# Antibody Fv variants against a cupin 2 conserved barrel domain protein

The target was a bacterial cupin 2 conserved barrel domain protein.

Target sequence: MQLQTGNLFSFEGTRGVDERIDMLVTGRHVNVERIVSMGHASPEGFWYDDSRAEWVVLLSGAAALEFEEDSMLHDMSPGDYVLIEPHCRHRVAWTHAEEPTVWLAIYCER

Starting Fv, numbered sequentially along its heavy and light chains: VH: QVQLQQSGPRLVRPSQTLSLTCAISGDSDPNKYFSVSWIRQSPSRGLEWLGRTVVSYYISNDYAVSVKSRITVNPDTSRNQFTLQLNSVTPEDTALYYCARSDGRSYRVSPSDFQYWGQGTLVTVSS VL: QSALTQPASVSGSPGQSITISCTGTSSDVSNLFNVNWYQQHPDKAPKVLLYEFYNRASGVSSRFSGSKSGNTASLTISGLQAEDQADYHCSSDLNSTQAVFGGGTKLTVL

Predicted starting complex, target first:
């Protein structure tokens, strides 16, 4: 029996100045990733633009997202989530510099 | 459309360094992030992933355990060129070498999703 | 030995359907997170057919389809044609940063 189990808070740290991103599930219409950040932020001028809807929750740490259309900084604390519609351009403004920020991202095709 | 053009010598002596370059053209999306991998193929071992360079907000390299002590990938993003160096080669390193590109589909660039391939370079290691 | 196992060869007649399997055989690939499929004709570079188990690459015929069951991914070619005679490879994530290939499958069209 190949039961797939794990703990989202169990990881070997971050990869220096880059984020740790692990694929957890790959389905026909849904993908699930865990992201671990430590002080990471999107470079100035960089925007994510995905054709899929994304539901993302911050599980620990602290961060802020920025959305191009609103220019609004959206602060996130543990338990906060955001549904990002397809092609809604966004970036990571900052993540907590002194402790890991753990995110769970779910991508859905509609 | 993205194209990968390989260059480099086809004959290398044992104990020397194998060096190949992959030049990428046709990339028009400045916000796209990607990776360039090196993969080799031989009759005895089939396709073998050697390593990659990831180009995102950062530049990082990942190497296969089997060659980690001997391999370096050198990105030159200003010229959109990626160079493989494999040190201390033996005849067992004789293979057809490919570079391959993977574009990111999420925050992550898949290490195993090779969307574009170079034409291949047969490298022979012999005295 | 490869961490992904493919049959060494398969054969079929024009018009038939055939299936090529790709099975994780080590603890590192016991949880298949991502499997991609490539076609390689003699003296040519591999060409991507499917990515993320199921998705056809641009320009790939709907005769090629993917499936997953447990620790086995499968490529199915329906309506087999002479030009389908080639080598077929699978690849998978060995972990978040490394890849592995299967041993390859030679398809003969009878």
């Amino acid at each position: 029996m190949q039961l797939q189990t794990g703990n989202l808070f169990s990881f070997e740290g971050t990869r220096g100045v880059d984020e740790r991103i692990d694929m957890l599930v790959t389905g026909r219409h849904v993908n699930v990733e865990r992201i671990v950040s430590m002080g990471h932020a999107s470079p100035e001028g960089f925007w994510y633009d995905d054709s899929r809807a994304e539901w993302v929750v911050l599980l620990s740490g602290a961060a802020a997202l920025e959305f191009e259309e609103d220019s609004m900084l959206h602060d996130m604390s543990p338990g906060d989530y955001v549904l990002i519609e397809p092609h809604c351009r966004h970036r990571v403004a900052w993540t907590h510099a002194e402790e890991p920020t753990v995110w769970l991202a779910i991508y859905c095709e509609r | 459309q993205v194209q990968l053009q390989q260059s480099g010598p086809r004959l290398v002596r044992p104990s020397q360094t194998l060096s190949l370059t992959c030049a990428i053209s046709g990339d028009s999306d400045p916000n796209k992030y990607f990776s360039v991998s090196w993969i080799r193929q031989s009759p005895s071992r089939g396709l073998e992933w050697l390593g990659r360079t990831v180009v995102s907000y950062y530049i990082s390299n990942d190497y296969a355990v089997s060659v980690k002590s001997r391999i370096t990938v050198n990105p030159d993003t200003s010229r959109n060129q990626f160079t493989l160096q494999l040190n201390s080669v033996t005849p067992e390193d004789t293979a057809l070498y490919y570079c391959a590109r993977s574009d990111g589909r999420s925050y992550r660039v898949s290490p195993s999703d090779f969307q574009y391939w170079g034409q291949g370079t047969l490298v022979t290691v012999s005295s | 030995q490869s961490a992904l196992t493919q049959p060494a060869s398969v054969s079929g007649s024009p018009g038939q359907s055939i299936t090529i399997s790709c099975t994780g055989t080590s603890s590192d690939v016991s949880n298949l997170f991502n499997v991609n499929w490539y076609q390689q004709h003699p003296d040519k570079a591999p060409k991507v057919l499917l990515y993320e188990f199921y998705n056809r690459a641009s320009g790939v015929s709907s005769r090629f389809s993917g499936s997953k069951s447990g620790n086995t991914a499968s490529l199915t070619i329906s309506g087999l044609q002479a030009e389908d005679q080639a080598d077929y490879h699978c690849s998978s994530d060995l972990n978040s940063t490394q890849a592995v290939f299967g041993g390859g499958t030679k398809l003969t069209v009878l």

All structures and binding outcomes were computed predictions rather than measurements.

## Step 1: light F to R at position 33

Swapping F to R at light position 33 sharply decreased predicted affinity, and the starting design remained the current lead. In CDR-L1, light F33 had made a backbone hydrogen bond to target T26, whereas the variant could not be placed reliably. Arginine can offer the same backbone bond, so its charged side chain was the likelier problem.

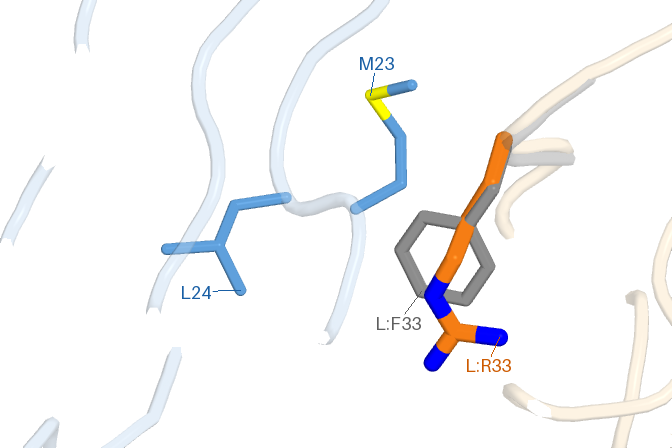
Light F (gray) to R (orange) at position 33, overlaid on the earlier pose, with target M23 and L24 (blue). Only one of the repeated predictions is pictured each time, with dashes for its possible hydrogen bonds; some don't hold up in repeat predictions, and the text doesn't count them.

## Step 2: light N to D at position 31

The swap of N to D at light position 31 was expected to hurt binding badly and was dropped. Light N31, in CDR-L1, had rested against target Q4; with aspartate, no dependable complex emerged. The side chains are similar in size, which pointed to the new charge or the lost amide donor.

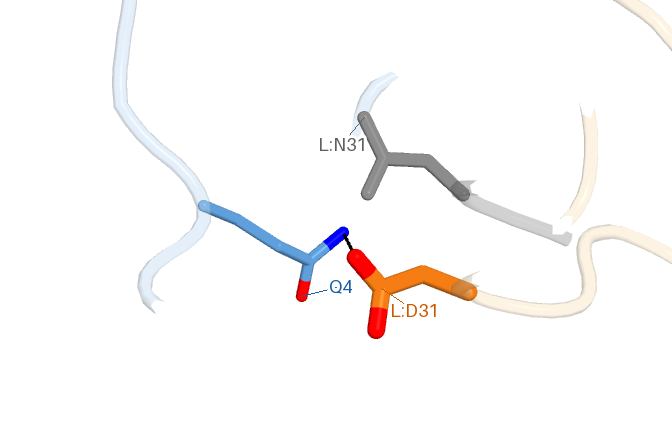
Light N to D at position 31, beside target Q4.

## Step 3: heavy Y to R at position 33

Predicted affinity increased with Y to R at heavy position 33, and this variant became the current lead. Both residues lay against target F46 and Y48 from CDR-H1. Arginine's flat, cationic tip can pair well with aromatic rings, although the unchanged partners did not establish that explanation.

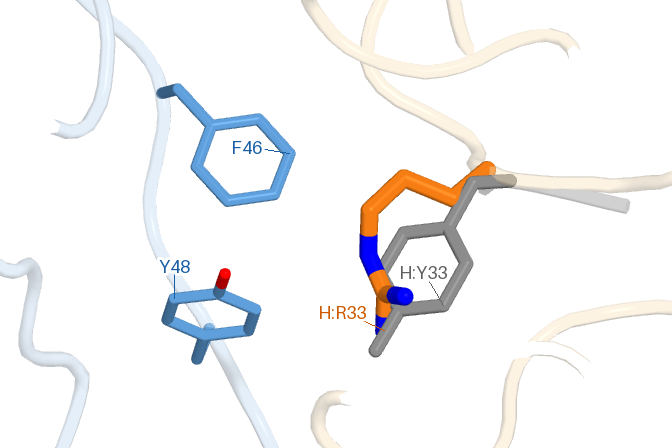
Heavy Y to R at position 33, with target F46 and Y48.

## Step 4: heavy Y to L at position 107

Changing Y to L at heavy position 107 caused a large decrease in predicted affinity and was not kept. The CDR-H3 tyrosine had contacted target I35, Y48, E54 and Y107 and hydrogen-bonded to target E54 and H90. The leucine variant had no trustworthy binding geometry. A shorter, purely hydrophobic side chain probably could not satisfy this partly polar pocket.

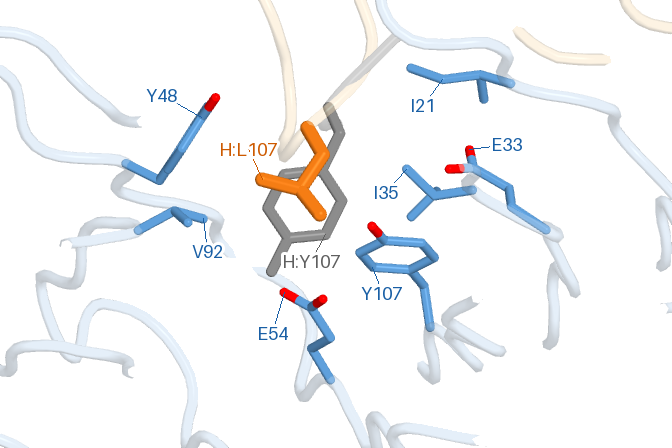
Heavy Y to L at position 107, among target I35, Y48, E54 and Y107.

## Step 5: heavy R to G at position 33

The swap of R to G at heavy position 33 was expected to hurt greatly, so arginine stayed. Glycine removed the side chain that had met target F46 and Y48, and the Fv's placement became uncertain. Since tyrosine and arginine were both accommodated, this aromatic patch appeared to need a large partner.

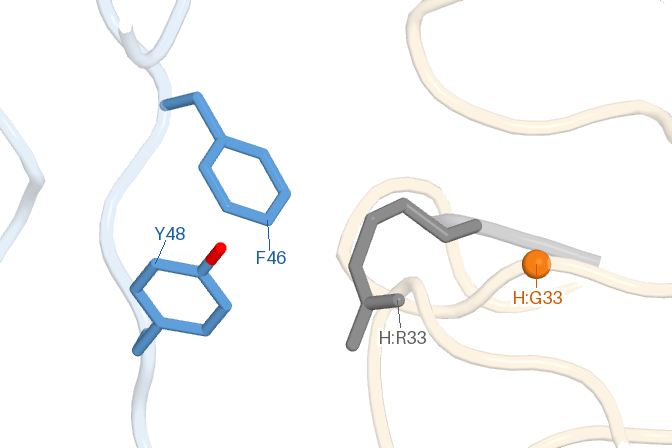
Heavy R to G at position 33, with target F46 and Y48.

## Step 6: heavy S to V at position 60

Predicted affinity was essentially unchanged by S to V at heavy position 60, and the current lead stood. In CDR-H2, serine had only grazed target R15 and D18, while valine just brushed target V17. The position seemed too peripheral for this swap to matter.

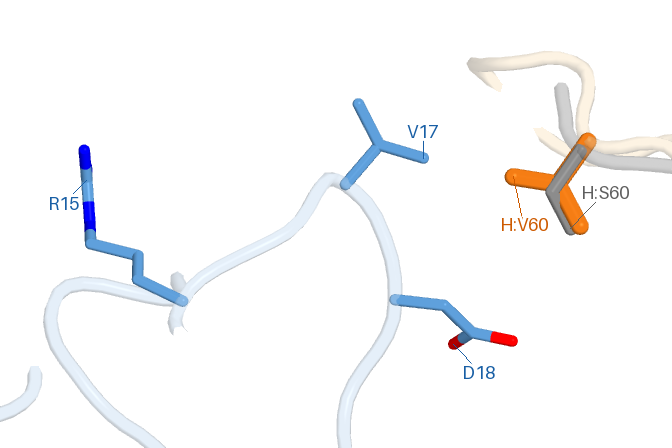
Heavy S to V at position 60, near target R15, V17 and D18.

## Step 7: heavy Y to R at position 107

The swap of Y to R at heavy position 107 was expected to help and was carried forward. Tyrosine's hydrogen bonds to target E54 and H90 gave way to a salt bridge with target E19. Arginine still lay against target I35 and Y48 and also reached I21 and W103, while heavy Y57 gained contact with target S42. Unlike leucine, both tyrosine and arginine combine reach with a polar tip, which plausibly suited the pocket.

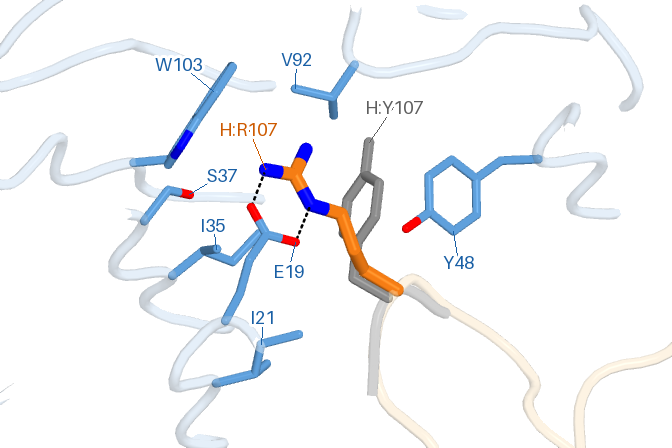
Heavy Y to R at position 107, among target E19, I21, I35, Y48 and W103.

## Step 8: heavy R to K at position 108

Predicted affinity decreased with R to K at heavy position 108, and the swap was discarded. Both CDR-H3 residues leaned on target I21, but only arginine hydrogen-bonded to its backbone. Preserving the positive charge apparently did not make up for that bond.

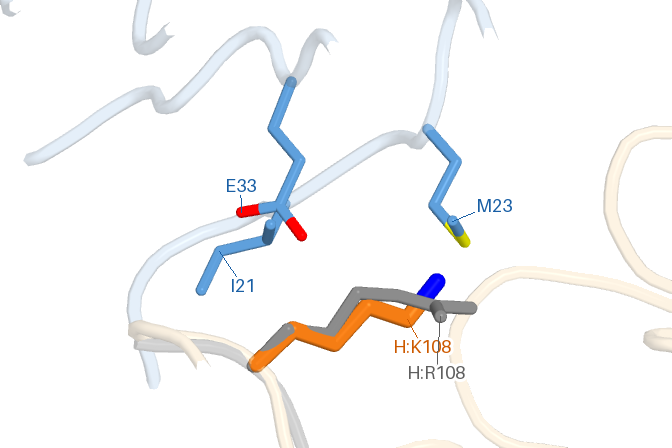
Heavy R to K at position 108, with target I21, M23 and E33.

## Step 9: heavy S to Q at position 106

Changing S to Q at heavy position 106 was expected neither to help nor to hurt, so this CDR-H3 serine stayed. It had hydrogen-bonded to target E33 and touched target Y107. Glutamine kept the latter contact and bonded instead to target N31 and D50. Heavy Y57 also gained a hydrogen bond to target Y48, and heavy R108 reached target M23. The new bonds may only have repaid the cost of removing water from polar groups.

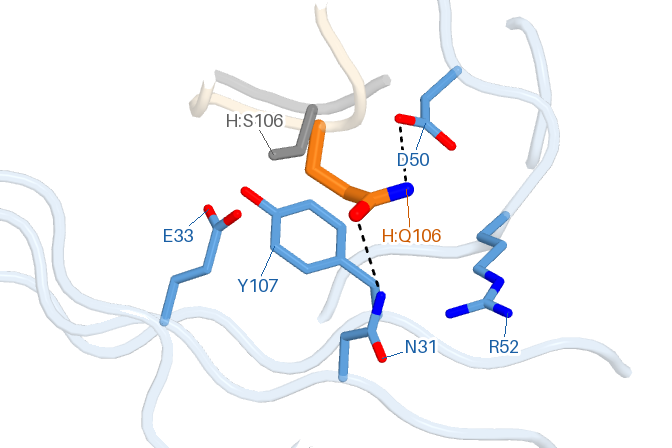
Heavy S to Q at position 106, with target N31, E33, D50 and Y107.

## Step 10: heavy R to N at position 52 and Y to D at position 58

Together, R to N at heavy position 52 and Y to D at heavy position 58 left predicted affinity about level, and neither CDR-H2 swap was kept. Asparagine removed a positive charge near target R15 but found no stable partner. Tyrosine had rested on target V17 and D18 and hydrogen-bonded to D18; aspartate touched V17 and made a backbone hydrogen bond to D18.

Heavy N31 gained a hydrogen bond to the backbone of target G45, and heavy Y57 left target F46 while bonding to target E19. Gains and losses may have cancelled, but neither swap was tested alone.

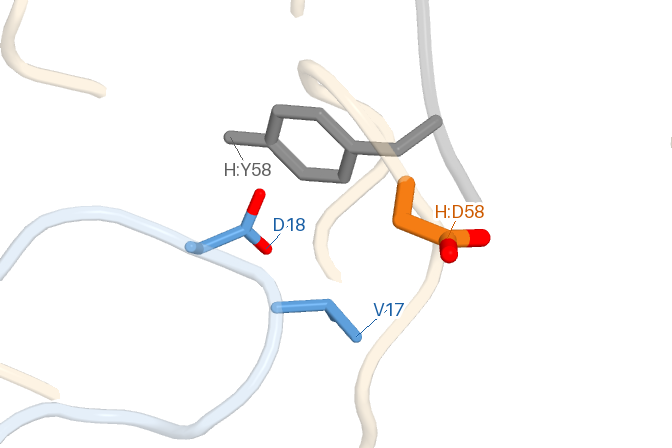
Heavy Y to D at position 58, beside target V17 and D18.

## Step 11: heavy R to G at position 108

The swap of R to G at heavy position 108 was expected to hurt, and the current lead was retained. Arginine's packing and backbone-directed hydrogen bond at target I21 dwindled to faint contact with target I21 and E33. As with lysine, loss of that bond was a plausible cause.

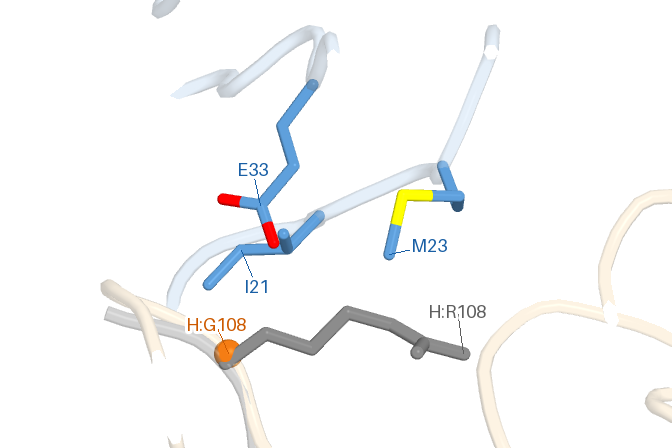
Heavy R to G at position 108, with target I21, M23 and E33.

## Step 12: light F to V at position 53

Swapping F to V at light position 53 increased predicted affinity, making this the current lead. Both CDR-L2 residues sat against target T26, so the local contact did not explain the gain. Elsewhere, heavy S106 gained contact with target D50 and a hydrogen bond to target Y107, light E52 reached target M23, and light K68 lost its bond to the backbone of target T26. The smaller side chain may have let the Fv settle differently.

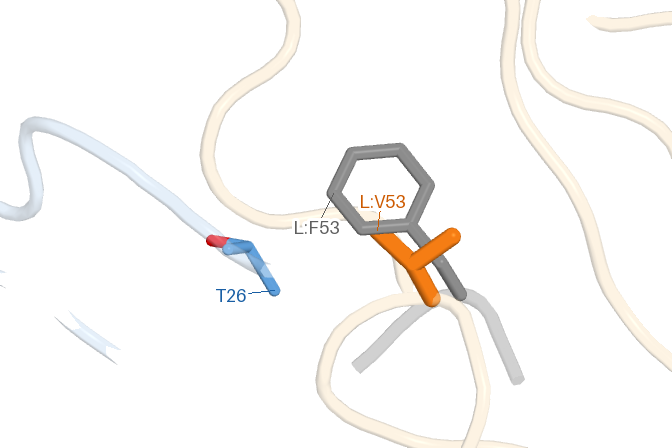
Light F to V at position 53, beside target T26.

## Step 13: heavy S to G at position 106 and light S to L at position 96

The pairing of S to G at heavy position 106 with S to L at light position 96 was expected to help, and both were carried forward. Heavy S106 had contacted target D50 and Y107, hydrogen-bonding to the latter; glycine made just a backbone hydrogen bond to D50. In CDR-L3, serine had skimmed target R20, I21 and D22, whereas leucine packed against target R15, R20 and D22.

Light F33 also gained contact with target V25, while heavy R52 came near the similarly charged target R15. Leucine's larger surface or glycine's flexibility could have contributed, but their effects were not separated.

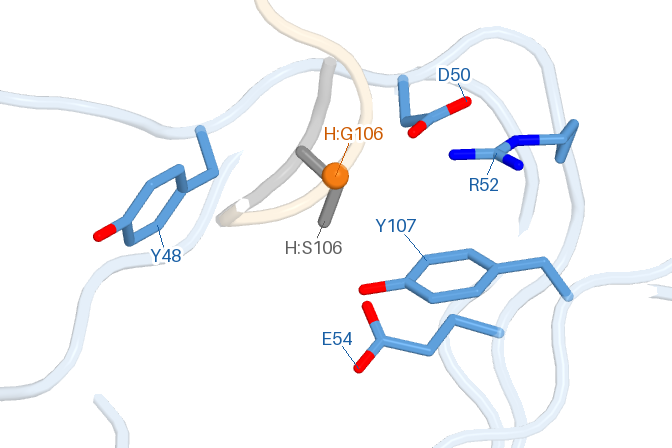
Heavy S to G at position 106, with target D50, R52 and Y107.

## Step 14: light F to L at position 33

Predicted affinity held roughly steady with F to L at light position 33, and phenylalanine stayed. Both residues covered target M23, L24 and V25 and made the backbone hydrogen bond to target T26. Taken with the arginine result, this suggested that hydrophobicity mattered more here than an aromatic ring.

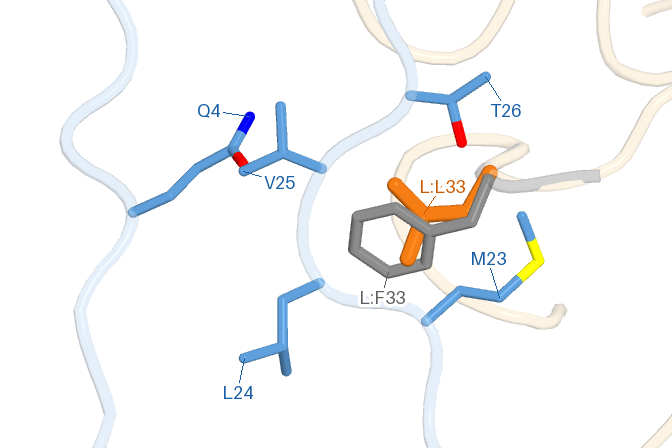
Light F to L at position 33, along target M23, L24, V25 and T26.

## Step 15: heavy R to K at position 108 and light S to T at position 26

Combining R to K at heavy position 108 with S to T at light position 26 made no clear difference to predicted affinity, and neither was adopted. Light position 26, in CDR-L1, had no lasting target contact with either residue. Heavy R108 and K108 both touched target I21 and M23. Unlike in step 8, arginine had no hydrogen bond to lose, which may explain why lysine was tolerated in this pair.

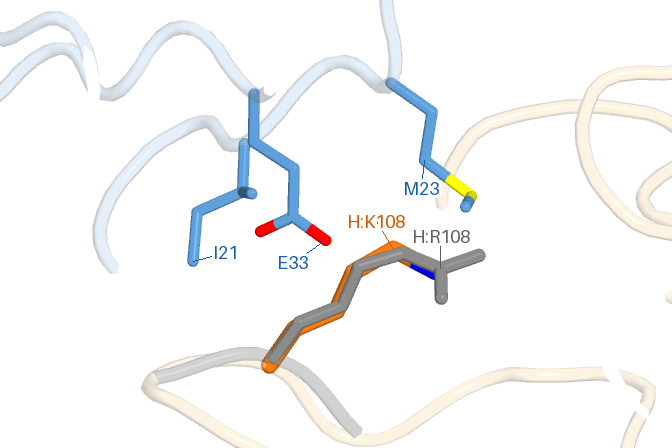
Heavy R to K at position 108, near target I21, M23 and E33.

## Final design and the target's preferences

The step 13 variant ranked highest, with a large increase in predicted affinity over the start. It carried heavy R33, G106 and R107 and light V53 and L96, and its interface was modelled with confidence.

Final sequence: VH: QVQLQQSGPRLVRPSQTLSLTCAISGDSDPNKRFSVSWIRQSPSRGLEWLGRTVVSYYISNDYAVSVKSRITVNPDTSRNQFTLQLNSVTPEDTALYYCARSDGRGRRVSPSDFQYWGQGTLVTVSS VL: QSALTQPASVSGSPGQSITISCTGTSSDVSNLFNVNWYQQHPDKAPKVLLYEVYNRASGVSSRFSGSKSGNTASLTISGLQAEDQADYHCSSDLNLTQAVFGGGTKLTVL

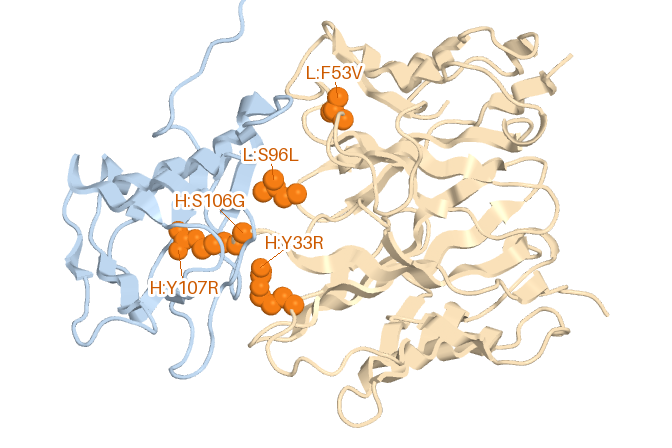
The final complex, with the target in pale blue, the Fv in pale orange and side chains that differ from the start as orange spheres.

The predictions favored a long, polar-tipped side chain at heavy 107, best arginine, which paired with target E19 and packed among target I35, Y48, V92 and W103. They favored a large residue at heavy 33, again arginine, against target F46 and Y48. At heavy 108, arginine was preferred when it bonded to the backbone of target I21. Heavy Y57, heavy R105, light E52 and light Y54 also carried contacts but were never varied.

On the light chain, the predictions favored a hydrophobic residue at 33 along target M23 to V25, and valine over phenylalanine at 53 beside target T26. Light L96 and heavy G106 were supported only as a pair. The choices most strongly disfavored were arginine at light 33, aspartate at light 31, glycine at heavy 33 and leucine at heavy 107, with a smaller penalty for glycine at heavy 108.